Reshaping an antibody against an archaeal TRASH domain-containing protein

Let us begin with a glutamate on a helix of our target, a TRASH domain-containing protein from Archaea. Two loops of the starting antibody Fv met at this residue, one hydrogen-bonding through a side chain and the other through its backbone. Nothing here was measured: every structure and every effect on binding was a model's prediction.

The target sequence: MRSITISWLGWREVDSLRVPEKGCALCEATWGDYWEDVEGQRMFFCCDICAVEFKNMIREIKDQTGWNIIDEIKMTGDYRGRDCIALRNSEKYHFFIRFGSRGQIEAFMAKIG

The starting antibody: VH: QVQLVQSGAEVKKPGASVKVSCKASGYTFVTIYIHWVRQAPGQGLEWMGYINLNNGRTKYNEKFKGKATMTSDTSASTAYMELSSLRSDDTAVYYCARGLTLFSPMDYWGQGTTVTVSS VL: DIVMTQSPSTLSASVGDRVTITCKASQSIHSYLAWYQQKPGKAPKLLISDADTLQSGVPSRFSGSGSGTEFTLTISSLQPDDFATYFCQQSFSGASTFGQGTKLEIK

Backbone model:
Amino acid sequence: MRSITISWLGWREVDSLRVPEKGCALCEATWGDYWEDVEGQRMFFCCDICAVEFKNMIREIKDQTGWNIIDEIKMTGDYRGRDCIALRNSEKYHFFIRFGSRGQIEAFMAKIG
Amino acid sequence: QVQLVQSGAEVKKPGASVKVSCKASGYTFVTIYIHWVRQAPGQGLEWMGYINLNNGRTKYNEKFKGKATMTSDTSASTAYMELSSLRSDDTAVYYCARGLTLFSPMDYWGQGTTVTVSS
Amino acid sequence: DIVMTQSPSTLSASVGDRVTITCKASQSIHSYLAWYQQKPGKAPKLLISDADTLQSGVPSRFSGSGSGTEFTLTISSLQPDDFATYFCQQSFSGASTFGQGTKLEIK
């Protein structure tokens, strides 16, 4: 089980000339060269599709919670299913997400707890 | 088997209101968006909005704000759409349809509810 | 709002013909494009999701293609069951929009 944490707490410059060791923010691929600002943070993606789908995940979280800002997302699992926790201040939102073969969100489900 | 079953046909006079129900079944532990889609006689499909069946949050097509009100009963897995101040041009078939995410297509549809508004 | 424009509005064809229906988006919707078939008196049926992904139980003579702003639905050899109205739909914006429909009629 792989675990990914993405944090928006504290802005910092990133070296966008280097692929991060953790790779693409969505699929963890270490190839590609697509960078995009997401929620005020410069983030690496292997391609534009992963960037779009990551932003779609953000939009779904915001629709489910009513939050305007997300501080952190913790994801465990792989493309076939991830158990996730989104954080805002002291609030937690637990959800499951699964991505399809074209990167599209196939399932998004709030979890109790 | 995912199923969406809608309430029966309605005949109304101008100025009345109508409430259409859409009961979803055959799934567990997934996010469910119920979309409402209008089809006037001989016309195409027109998206009216959605309701998130899990939390009751809504989004409306601007054209139908003030005309349509979407609500839900999450414990009964049922979405409702109320149309107010009916006019003859509200005569249409009204469908509910399921989306799994904000961005998914509508993979299952209700049978449709015919609403006829005549004086 | 993203406007979806279908062409043609009506198409006359014979059994066995190859038929192509086009859908154009007013701005990029990436691959968030679906095709539906509707027969008189029935609810629409999802044929293709994500521009080119055939739904379970849909005959292989149906295919979809495109990305960005231009998309096509192709029926490779038209069958009697295929005479219906076809709609495209974008789901990228969260505020879904349909094309105006293409009625496929027997010639």

H: and L: mark the antibody's heavy and light chains, and unprefixed residues belong to the target. Numbering runs sequentially along each chain. Our glutamate, E60, shared a helical surface with D48, V52, E53, R59, D63 and Q64. Nearby lay a loop carrying R102 and a strand running from E106 to A110. Each variant was made from the best design so far, the incumbent, and compared with it.

The first variant was H:Y33→F/L:S93→D. The CDR-H1 tyrosine had hydrogen-bonded to E60, D63 and Q64, and the CDR-L3 serine's backbone to R59. The predicted effect was unfavorable for binding. Phenylalanine merely rested against D63, aspartate found no lasting partner, and H:Y50 lost its bond to D63. The missing hydroxyl was a plausible cause, though the two mutations were not separated.

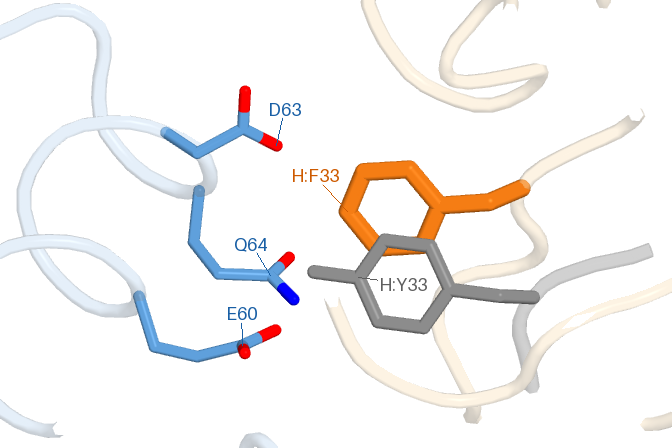
H:Y33→F beside E60, D63 and Q64, with the old side chain gray, the new one orange and target residues blue. Only one of the repeated predictions is pictured each time, with dashes for its possible hydrogen bonds; the discussion ignores those that don't recur across predictions.

Next came H:F103→R, in CDR-H3, where the ring had lain against N56 and R59. Predicted binding went down. The model could not place this variant reliably, so no contacts were available to explain the loss.

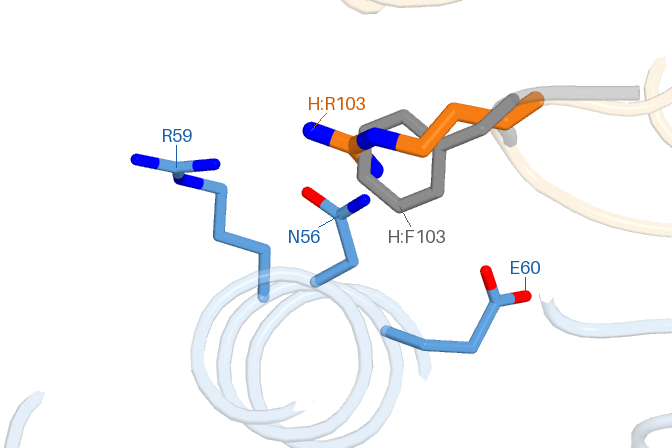
H:F103→R with N56, R59 and E60.

H:Y33→N/L:Y32→M/L:D52→T replaced the same heavy-chain tyrosine, a CDR-L1 tyrosine hydrogen-bonded to E53, and a CDR-L2 aspartate salt-bridged to R102. Together they yielded a far looser binder in the prediction. The pose was uncertain; perhaps too many polar attachments had been disturbed at once.

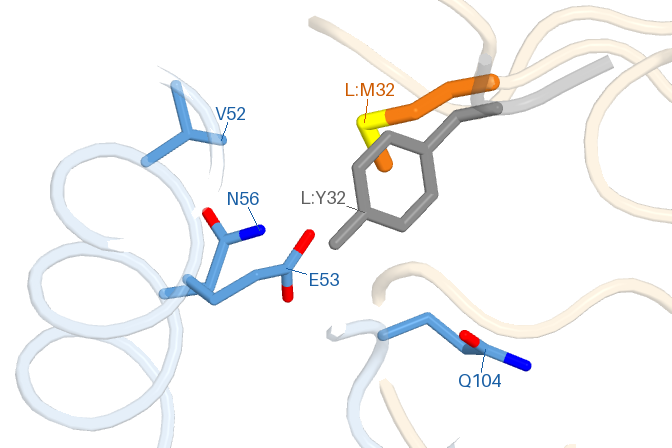
L:Y32→M, laid onto the earlier design's pose, with V52, E53, N56 and Q104.

Now consider H:V30→G/L:D52→I/L:S93→Q. The valine had grazed M109, the aspartate had paired with R102, and the serine's backbone had bonded to R59. The computed effect was about neutral, and the starting design remained the incumbent. Glycine made no stable contact, while isoleucine leaned on R102, glutamine on R59, and H:T101 newly on A107. This packing may have offset the lost polar bonds.

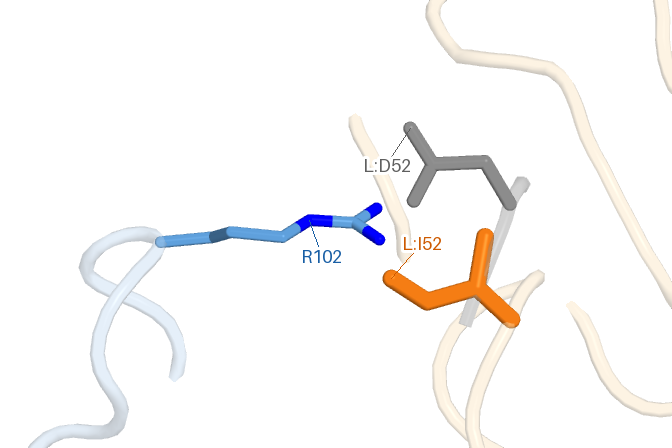
L:D52→I beside R102.

H:V30→T/L:Y32→K changed the valine near M109 and the tyrosine bonded to E53. Predicted binding went up sharply, and this variant became the incumbent. Threonine settled against M109, and lysine formed a salt bridge with E53. Elsewhere, H:F29 bonded backbone to backbone with A110, H:T31 met F108, and H:N54 bonded to Q64, although H:Y50 released D63 and H:L102 stopped packing against E60. Complementary charge and a closer fit to the strand probably helped, but neither mutation could be credited alone.

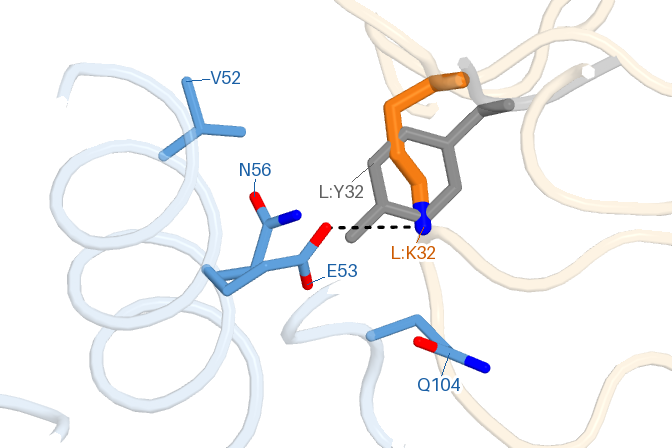
L:Y32→K with V52, E53, N56 and Q104.

In H:N54→P/H:L102→D/H:F103→Y, the old asparagine had bonded to Q64, the leucine's backbone had bonded to E60, and the phenylalanine had touched N56 and R59. These mutations yielded a much looser modelled binder, with no dependable pose. Proline lacks asparagine's side-chain amide, and aspartate would bring negative charge toward E60 and D63; either might have hurt.

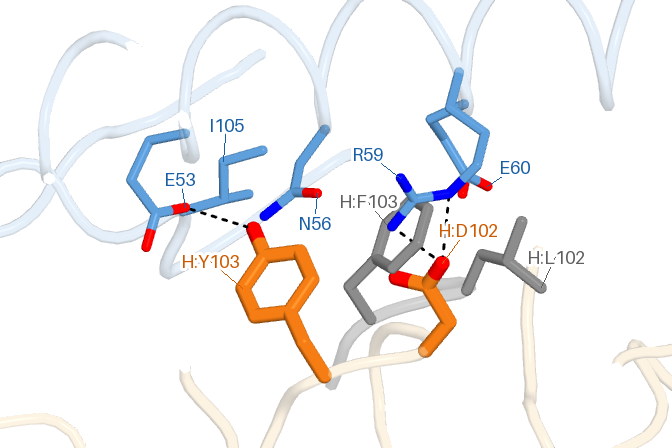
H:F103→Y and H:L102→D with E53, N56, R59, E60 and I105.

H:R57→T/L:D52→T replaced a CDR-H2 arginine bonded to the backbone of D63, along with the aspartate paired with R102. The predicted effect was strongly unfavorable. H:T57 only brushed D63, L:T52 made a hydrogen bond in place of the salt bridge, and H:F29 lost A110. Since an earlier variant had tolerated losing that bridge, the arginine's long reach seemed the likelier loss, though this was not isolated.

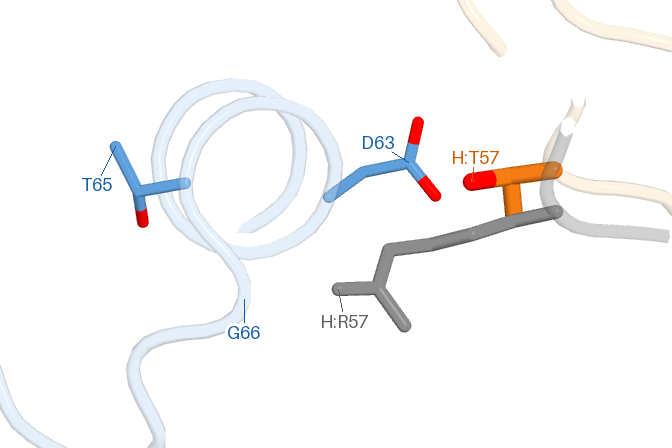
H:R57→T with D63, T65 and G66.

Along the strand, H:T30→N/H:L100→F altered the threonine against M109 and a CDR-H3 leucine against E106 and A107. Computed binding stayed roughly put, as did the incumbent. Both replacements kept those partners, and the larger ring also reached I105. The backbone bonds to F108 and A110 disappeared, perhaps balanced by the broader packing and a bond gained between the L:D50 backbone and R102.

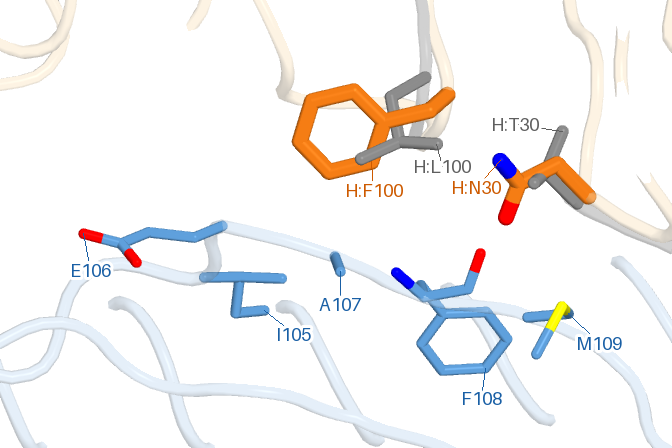
H:L100→F and H:T30→N with I105 through M109.

Then came H:F29→Q/L:H30→E. The phenylalanine's backbone had bonded to A110, while the histidine had bonded to D48 and touched V52. The pair was predicted to yield a far looser binder. Glutamine lay against M109 without the A110 bond, H:T31 came away from F108 and Q64, and glutamate kept only V52. A shifted CDR-H1, repulsion from D48, or both could have been responsible.

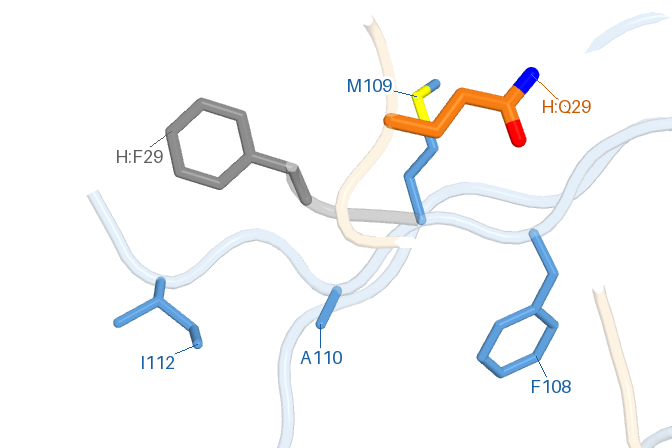
H:F29→Q with F108, M109, A110 and I112.

H:N52→L/H:L102→P/L:F92→Y changed an asparagine bonded to D63, the leucine whose backbone bonded to E60, and a CDR-L3 ring against V52. The modelled effect was highly unfavorable. Tyrosine kept V52, but the new leucine simply touched Q64, and proline scarcely reached E60 or D63. The backbone bonds to the strand also went, despite new bonds elsewhere from H:Y50 and H:R57. Proline has no backbone NH and leucine no polar side chain, which plausibly left the acidic patch poorly served.

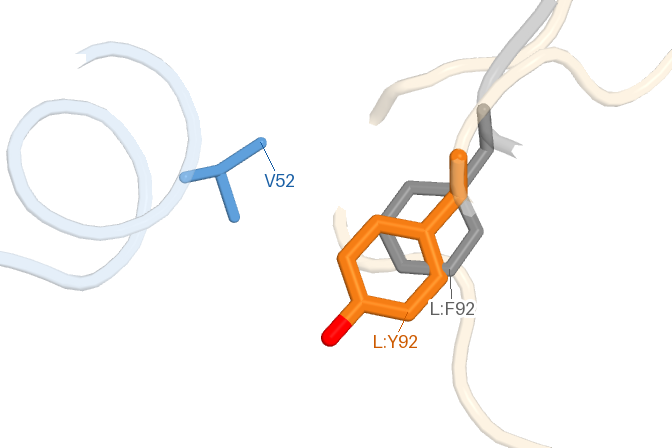
L:F92→Y beside V52.

H:T31→K stood alone. The threonine had nestled against Q64 and F108, pairing its backbone with that of F108. Predicted binding fell steeply. Lysine held no consistent contact, and H:F29 lost A110, H:N54 its packing with Q64, and H:L100 its packing with E106. The space between helix and strand apparently suited a compact side chain, and a long charged one displaced its neighbours.

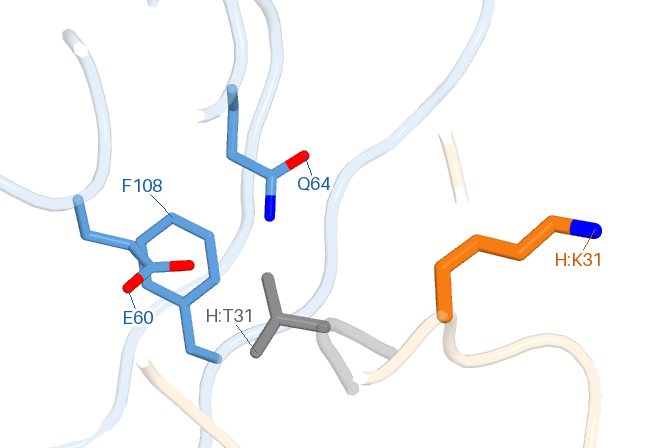
H:T31→K with E60, Q64 and F108.

H:F103→R then returned, again replacing the ring against N56 and R59. Applied to this incumbent, it yielded a tighter predicted binder and was carried forward. Arginine lay along the same residues, with its positive charge close to that of R59, so the contacts did not explain the gain. The same mutation had hurt the starting design; perhaps H:T30 and L:K32 now supported a pose that could accommodate it.

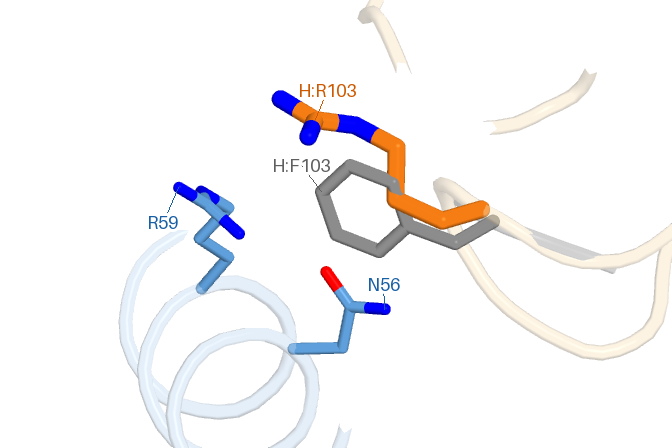
H:F103→R with N56 and R59.

On the light chain, L:H30→N/L:T53→Y/L:F92→I replaced the histidine at D48 and V52, a threonine skimming R102 and Q104, and the ring against V52. The computed effect was unfavorable. Asparagine kept the D48 bond and the V52 contact, and tyrosine met R102, but isoleucine had no steady partner. Thinner packing around D48 and V52 was a possible reason.

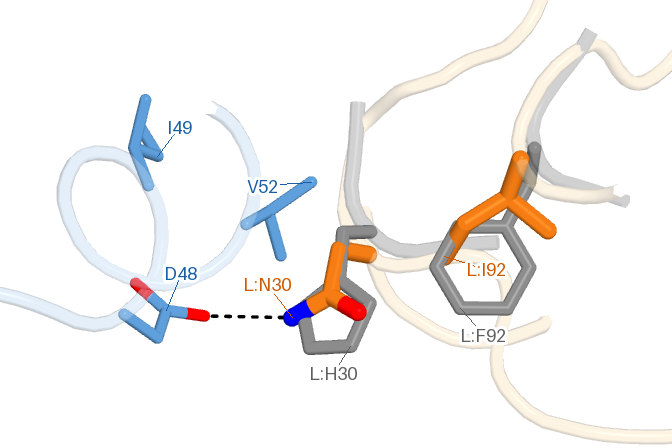
L:H30→N and L:F92→I with D48, I49 and V52.

In H:Y33→H/H:Y50→S/L:F92→Y, the first tyrosine had bonded to E60, D63 and Q64, the second had no lasting contact, and the phenylalanine had touched V52. Predicted binding went up, giving a new incumbent. Histidine kept the E60 bond, serine stayed clear of the target, and the new tyrosine kept V52. H:K59 gained a salt bridge with D63, and H:N55 a bond to the Q64 backbone. Smaller side chains may have let CDR-H2 settle differently, though no single mutation was shown to be responsible.

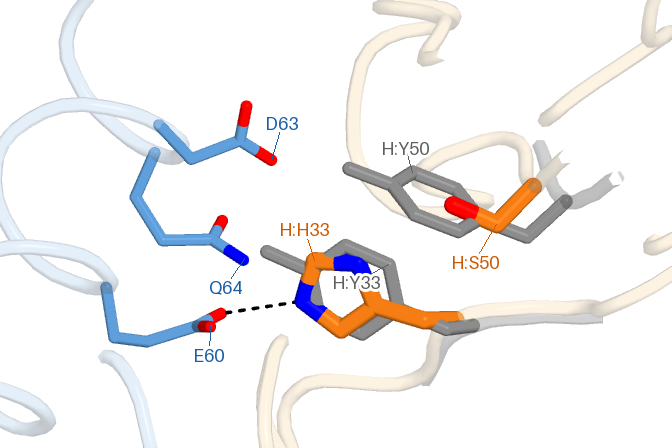
H:Y33→H and H:Y50→S with E60, D63 and Q64.

H:L102→I changed the leucine that lay against R59 and D63 and bonded to E60 through its backbone. It yielded a binder predicted to be about equivalent to the incumbent, and was not kept. Isoleucine made the same contacts, suggesting that the position of the branch mattered little.

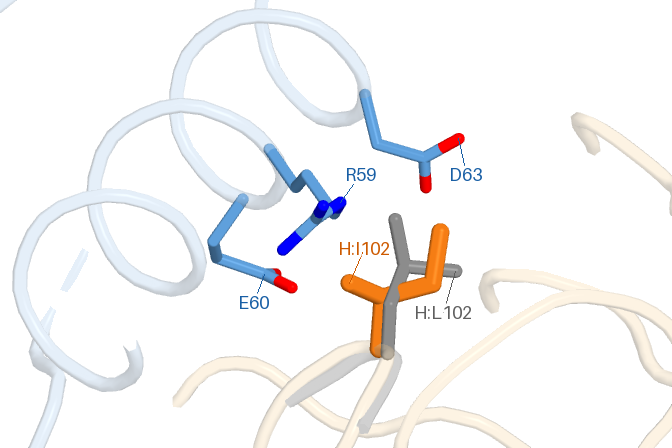
H:L102→I with R59, E60 and D63.

The best design overall thus carried H:V30→T/H:Y33→H/H:Y50→S/H:F103→R/L:Y32→K/L:F92→Y. It was predicted to bind far better than the start, with a confidently modelled interface.

Its sequence: VH: QVQLVQSGAEVKKPGASVKVSCKASGYTFTTIHIHWVRQAPGQGLEWMGSINLNNGRTKYNEKFKGKATMTSDTSASTAYMELSSLRSDDTAVYYCARGLTLRSPMDYWGQGTTVTVSS VL: DIVMTQSPSTLSASVGDRVTITCKASQSIHSKLAWYQQKPGKAPKLLISDADTLQSGVPSRFSGSGSGTEFTLTISSLQPDDFATYFCQQSYSGASTFGQGTKLEIK

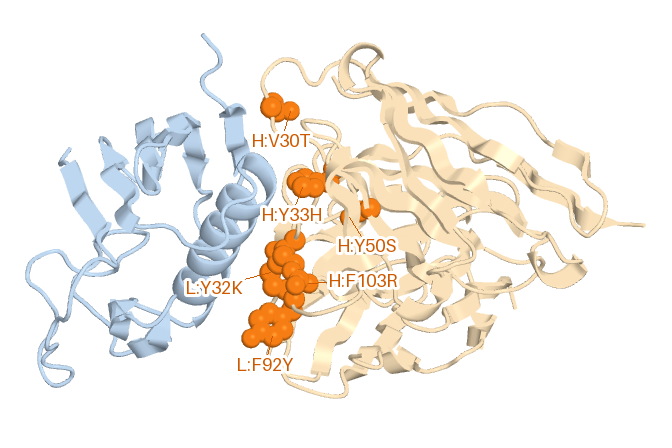
The whole final complex, with the target pale blue, the binder pale orange and side chains that differ from the start as orange spheres.

So what did this target want? Around E60, D63 and Q64, the predictions favored hydrogen-bond donors and positive charge: H:H33, the CDR-H2 asparagines, H:R57 and H:K59, together with the backbone of a leucine or isoleucine at H:102. Along the strand, they favored backbone pairing from H:F29 and a compact H:T31, with a hydrophobic side chain at H:100. On the light chain, they favored lysine at L:32 facing E53, histidine at L:30 facing D48, and an aromatic ring at L:92 against V52, while the salt bridge to R102 appeared replaceable. Arginine at H:103 helped only once H:T30 and L:K32 were present.

The clearest thing to avoid was lysine at H:31. With less certainty, because the mutations came in groups, the predictions also argued against proline or aspartate at H:102, shortening H:R57, placing an acid beside D48, and stripping hydrogen-bonding groups from the residues facing E60 and its neighbours.